# Shaping a minibinder for the PX domain of HCLS1-binding protein 3

Let's begin with the surface our binder covers. On the PX domain of human HCLS1-binding protein 3, two loops offer methionine, leucine, valine and phenylalanine side chains, beside an exposed strand edge and several charged residues.

The target sequence: GLDLTVPQHQEVRGKMMSGHVEYQILVVTRLAAFKSAKHRPEDVVQFLVSKKYSEIEEFYQKLSSRYAAASLPPLPRKVLFVGESDIRERRAVFNEILRCVSKDAELAGSPELLEFLGTRSPGA

Our starting binder, with 87 residues and three helices: GDEGLILEQFDPEADDAEEQARDFIEEYRRENTSDELREEIRQVQARKRVYMRDNPNDRRARRLFNFMIRELKKALAEVAAEERRAQ

Predicted starting complex, target first:
């Protein structure tokens, strides 16, 4: 199947406390969409996808609007200043959201999820 | 503390940083209760204290923190009044 977790994050900082947090999503999957011609069908691929809060929010909104029956945990509320405790809460909630997505057959196979996980990093 | 604070919502170095902050706070008040606004004010005040301790001569940051706190307090007063009328 498909396993999705958020085992780590990276803080990207600018001047005057500006910046953002990039959440590292660990993808462990046997799905053919993530395999090349060199892979066997039984192979498991593992990779990291880096996403900001806003990218995860956009993904969440796409899923919620298209798959209205999905019962996903709510996103953490936005705050002006993000601290260590906020990041910890976000990672916990993102872990739960992604767990729910991976266990729902419709969501786990959705084009929205494949685009979210399979696209190259913005700005590459 | 939260010494690793990150301002994600707008660019504090932009010429229109206060306008960006006002826009975010206006949206924030529509989605949050007076109790949540009180907590956000407490957190911004605490974060201002930490930042200014380490950056005492950053007058631009001090002005921006003060602006944000004033706008949040205005939002709090408005939301609290709306809640009282709804009871």
């Amino acid at each position: 199947g498909l396993d999705l977790t958020v085992p780590q994050h990276q803080e990207v900082r600018g001047k005057m406390m500006s910046g953002h947090v990039e959440y590292q999503i660990l993808v462990v999957t046997r799905l053919a969409a993530f395999k090349s011609a060199k892979h066997r069908p039984e192979d498991v691929v593992q990779f990291l996808v880096s996403k900001k809060y806003s990218e995860i929010e956009e993904f969440y909104q796409k899923l919620s609007s298209r798959y209205a029956a999905a019962s996903l945990p709510p996103l953490p509320r936005k705050v002006l200043f993000v601290g260590e405790s906020d990041i910890r809460e976000r990672r916990a909630v993102f872990n739960e959201i992604l767990r729910c997505v991976s266990k729902d057959a419709e969501l786990a196979g959705s084009p929205e999820l494949l685009e979210f996980l399979g696209t190259r990093s913005p700005g590459a | 503390g939260d010494e690793g604070l990150i301002l994600e919502q707008f660019d504090p170095e932009a010429d229109d940083a206060e306008e960006q902050a006002r826009d975010f706070i206006e949206e924030y008040r529509r989605e949050n209760t007076s109790d949540e606004l009180r907590e956000e004010i407490r957190q911004v005040q605490a974060r201002k204290r930490v930042y200014m301790r380490d950056n005492p001569n950053d007058r631009r940051a001090r002005r921006l923190f003060n602006f944000m706190i004033r706008e949040l307090k205005k939002a709090l007063a408005e939301v609290a009044a709306e809640e009282r009328r709804a009871q």

Every structure and binding outcome here is computed, and none is measured. Each design makes its swaps in the running best, initially the starting binder, and is compared with it.

## 1. E8N/R60F

With E8N/R60F, predicted affinity is far lower. The binder's loop residue Glu8 normally pairs with target Arg90, while position 60, in helix 3, only grazes the target. The new complex cannot be modelled reliably, so the lost charge pair is just a suspect.

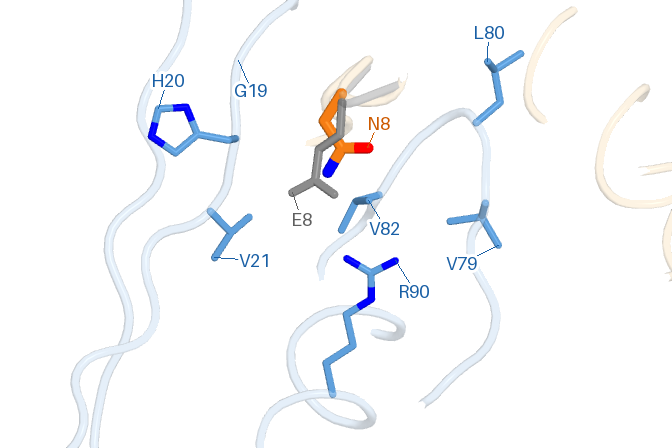
E8N near target His20, Val21 and Arg90, with the old side chain gray, the new one orange and target residues blue. Here and below, any dashes link polar atoms that lie close in one sampled model; the text goes by what most predictions agree on, which may be fewer bonds.

## 2. Q9H/P12A/N32Q

Q9H/P12A/N32Q leaves predicted affinity about the same, so we keep the starting binder. In its loops, His9 adds packing against target Lys78, Ala12 loses target Ser18, and Gln32 stays peripheral. Gains and losses may cancel.

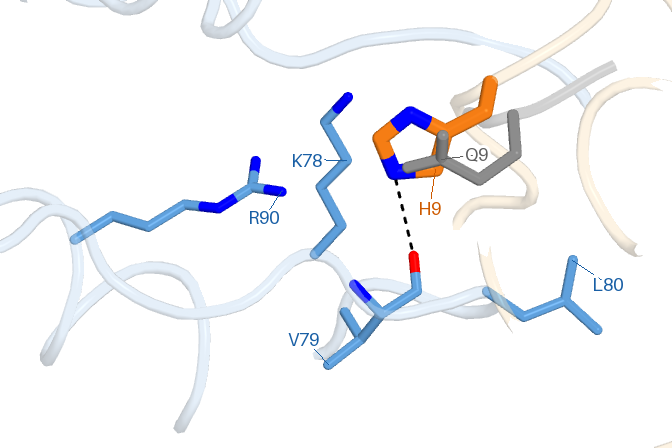
Q9H beside target Lys78 and Val79.

## 3. I6S/A61W

I6S/A61W is predicted to bind far more weakly, with no trustworthy placement on the target. Binder Ile6 normally rests against target Glu11, Arg13, Gly19 and His20. Serine may be too small there, or tryptophan in helix 3 may crowd target Met16.

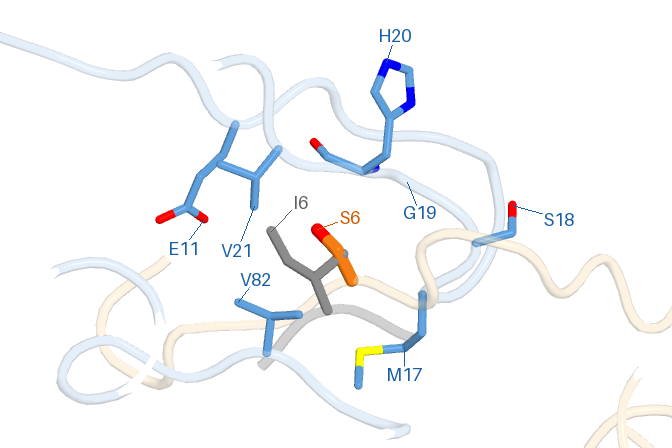
I6S near target Glu11, Gly19 and His20.

## 4. Y28L/E40N

Y28L/E40N is predicted to bind slightly more tightly and becomes the running best. These positions, in helices 1 and 2, both give up polar contacts with target Arg77. Binder Glu36 takes over the salt bridge and binder Leu7 reaches target Leu80, which may compensate.

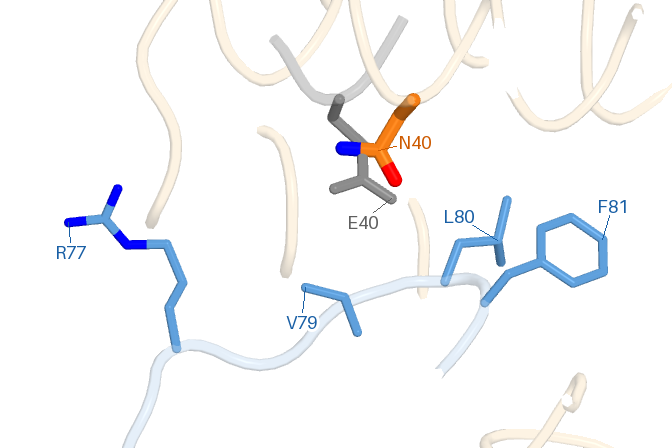
E40N near target Arg77, Val79 and Leu80.

## 5. G4M/E31W/N32W

For G4M/E31W/N32W, predicted affinity is lower. Position 4 keeps its backbone bond to target Arg13. Around the end of helix 1, previously little engaged, binder Trp31 hydrogen-bonds to target Arg77 and binder Trp32 covers target Arg77 through Val79. These added contacts don't explain the decline.

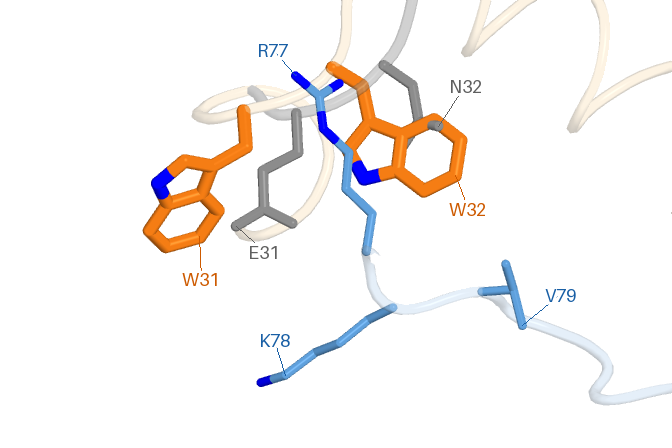
N32W and E31W beside target Arg77, Lys78 and Val79.

## 6. I6Q/E36W/R47L

I6Q/E36W/R47L is predicted to bind more weakly. Binder Gln6 adds hydrogen bonds, but in helix 2, Trp36 cannot keep the salt bridge to target Arg77, and Leu47 loses target Met17. Burying a polar amide in place of isoleucine could also carry a cost.

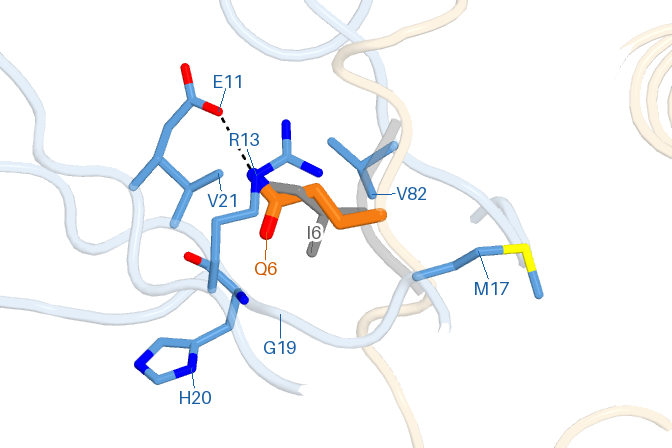
I6Q among target Glu11, Arg13 and His20.

## 7. E3D/E31Y/A61F

With E3D/E31Y/A61F, predicted affinity hardly moves, and the running best stands. Binder Asp3 makes no lasting contact, while binder Tyr31 newly engages target Arg77. Phenylalanine at position 61 meets target Met16 as alanine does, suggesting room for some bulk.

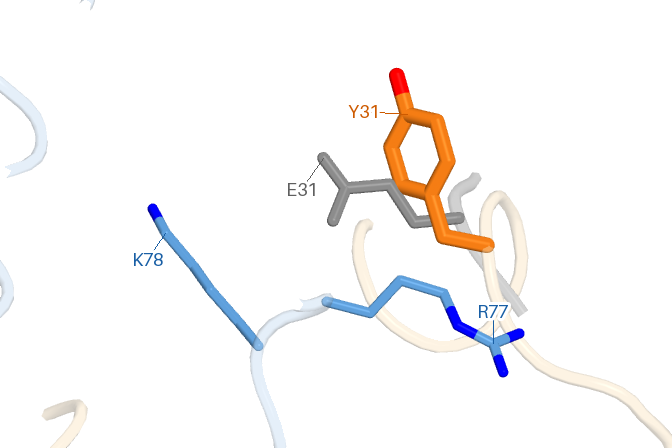
E31Y beside target Arg77 and Lys78.

## 8. F24I/A61P

F24I/A61P gives slightly lower predicted affinity. In helix 1, binder Phe24 spans target Lys78, Val79 and Leu80, a patch isoleucine scarcely reaches. Binder Pro61 still touches target Met16 but may strain its helix, so either swap could be responsible.

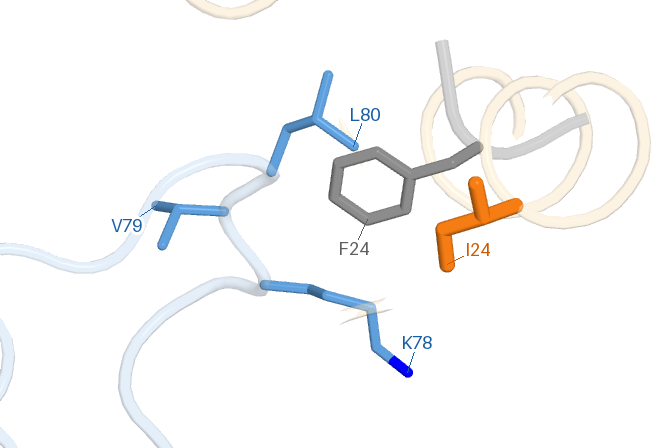
F24I facing target Lys78, Val79 and Leu80.

## 9. A81E

A81E is predicted to bind about as tightly, and is not carried forward. Neither side chain at this helix 3 position holds a target contact, which probably explains the indifference.

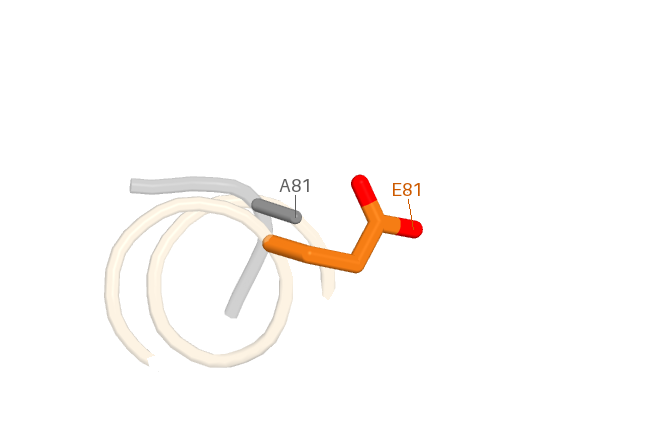
A81E, with no target residue near enough to draw.

## 10. E36Q/Q43K/V44A

E36Q/Q43K/V44A is predicted to bind far more tightly, making it our running best. Along binder helix 2, Gln36 trades a salt bridge for a hydrogen bond to target Arg77, and Ala44 retains contact with target Phe81. Position 43, previously marginal, now pairs its lysine with target Asp86. That is a plausible cause, though the swaps aren't separated.

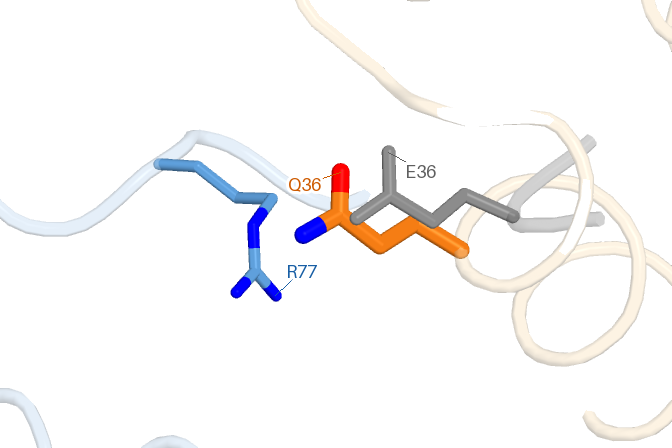
E36Q beside target Arg77.

## 11. I25F/N32E

After I25F/N32E, predicted affinity is lower. Binder Glu32 gains a salt bridge to target Arg77, while position 25, in helix 1, loses its light touch on target Leu80. Elsewhere, binder Pro12 leaves target Met16 and Met17, and the lost packing may outweigh the new pair.

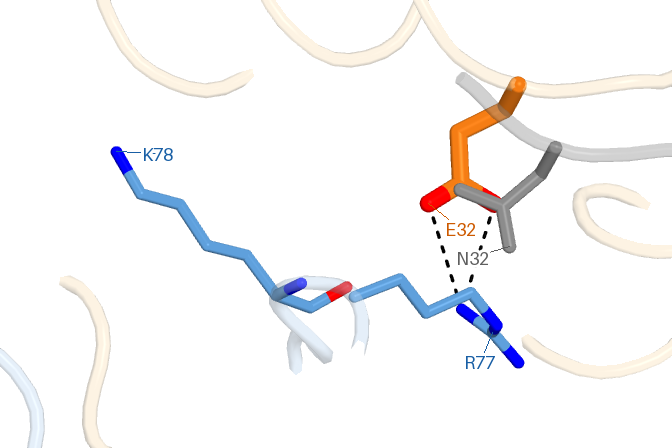
N32E near target Arg77 and Lys78.

## 12. F10Y/L28F/M68Y

F10Y/L28F/M68Y is predicted to bind far more weakly, and no dependable arrangement emerges. In the running best, binder Leu28 and Met68 both press against target Leu80, which binder Phe10 brushes. Enlarging all three may overcrowd that spot.

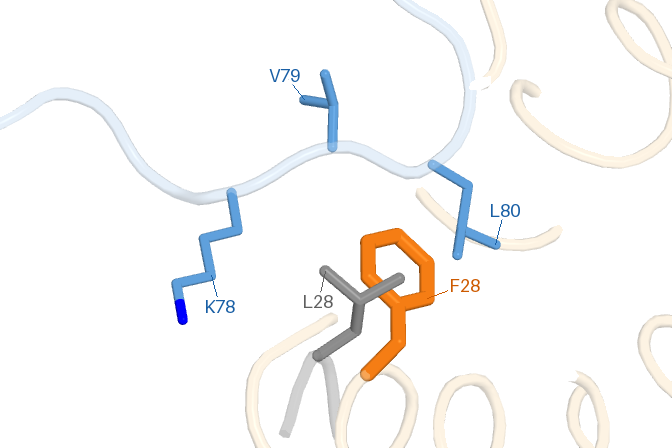
L28F near target Lys78, Val79 and Leu80.

## 13. R47A

R47A makes predicted affinity higher and becomes the running best. In helix 2, binder Arg47 touches target Met17 and Phe81, but also sits near the positive target Arg13. Alanine keeps the Phe81 contact, while binder Val50 and Tyr51 pick up target Met17. This swap stands alone, and relief of repulsion is the likely reason.

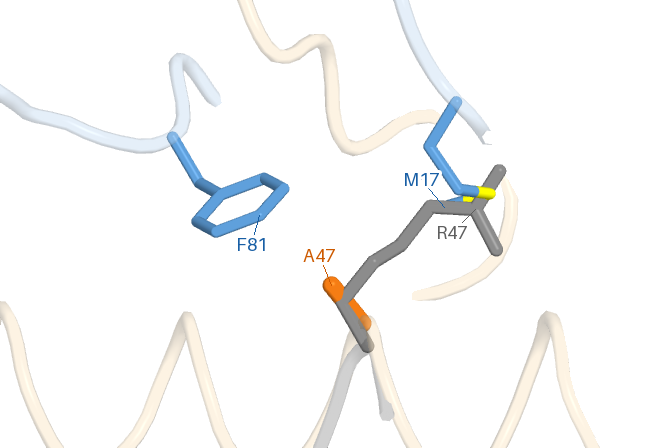
R47A beside target Met17 and Phe81.

## 14. P12A/N32Q

P12A/N32Q leaves predicted affinity essentially unchanged and isn't kept. Binder Ala12 exchanges packing for a backbone hydrogen bond to target Ser18, and binder Gln32 adds a bond to the backbone of target Lys78. As in design 2, these swaps appear tolerated.

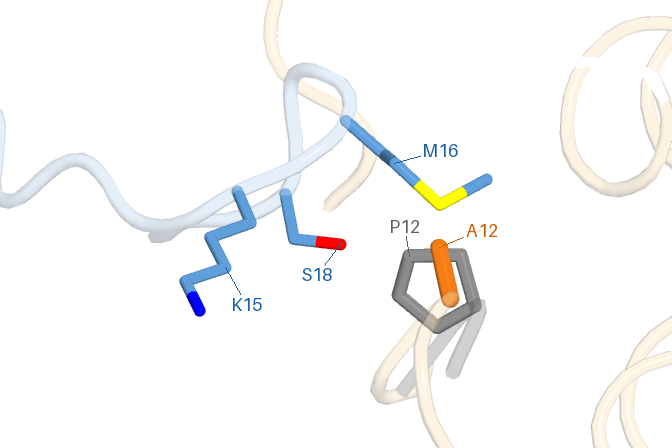
P12A near target Lys15, Met16 and Ser18.

## 15. E8Q/Q36A/K43E

E8Q/Q36A/K43E is predicted to bind more weakly. Position 8 loses its bonds to target Arg90 and Val21, position 36 loses its hydrogen bond to target Arg77, and position 43 now sets a negative charge beside target Asp86. Each could contribute.

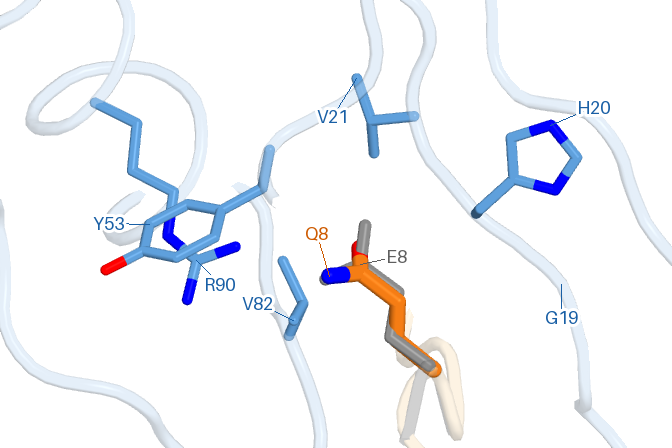
E8Q near target Val21, Val82 and Arg90.

## 16. E8K/A61M

With E8K/A61M, predicted affinity is far lower. Binder Met61 preserves the contact with target Met16, but binder Lys8 replaces the salt bridge to target Arg90 with a like charge. Together with designs 1 and 15, this suggests that position 8 needs its acid.

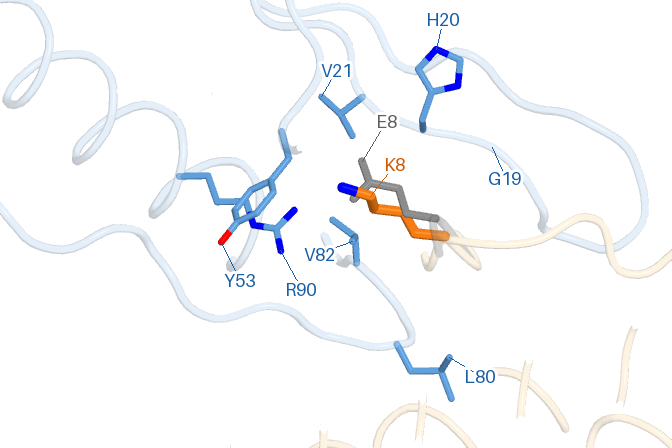
E8K near target Leu80, Val82 and Arg90.

## 17. I6T/I25L

I6T/I25L is predicted to bind more weakly. Binder Leu25 makes fuller contact with target Leu80, but binder Thr6, though still backbone-bonded to target Val82, loses target Glu11 and Arg13. Threonine probably fills this site less well than isoleucine.

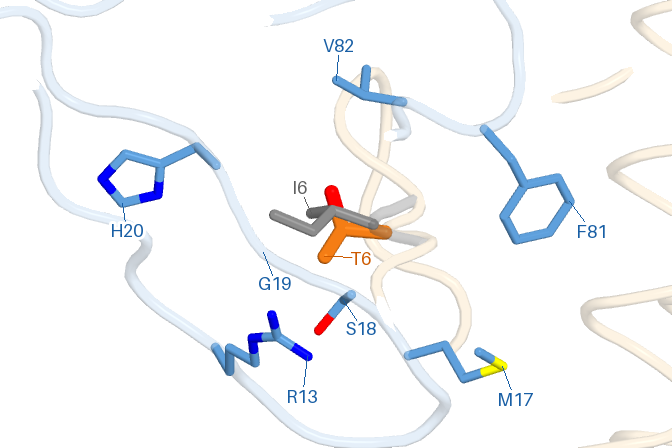
I6T near target Arg13, Gly19 and Val82.

## What this target wants

Design 13 is our overall best. It carries Y28L/E36Q/E40N/Q43K/V44A/R47A and is predicted to bind far more tightly than the start, with a confidently modelled interface.

Its sequence: GDEGLILEQFDPEADDAEEQARDFIEELRRENTSDQLRENIRKAQAAKRVYMRDNPNDRRARRLFNFMIRELKKALAEVAAEERRAQ

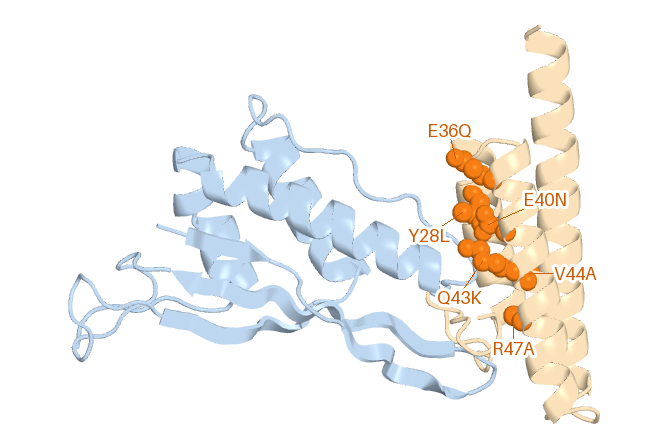
The final complex, with the target pale blue, the binder pale orange and side chains that differ from the start as orange spheres.

The predictions favor a binder whose opening loop makes backbone bonds to the target, with hydrophobic Ile6 and Leu7 packed in and acidic Glu8 facing target Arg90. Every design replacing Ile6 or Glu8 has lower predicted affinity, although each includes other swaps.

They also favor hydrophobic cover for both target loops. Binder Phe24, Phe65, Met68 and Leu72 surround target Leu80 and Phe81, with alanine sufficient at binder positions 44 and 47. Binder Val50, Tyr51 and Ala61 cover target Met16 and Met17. Alongside, the favored combination places a lysine at position 43 by target Asp86 and a polar partner at 36 by target Arg77.

What the predictions discourage is a polar residue at binder position 6, several enlarged side chains around target Leu80, and like charges facing target Arg13, Asp86 or Arg90.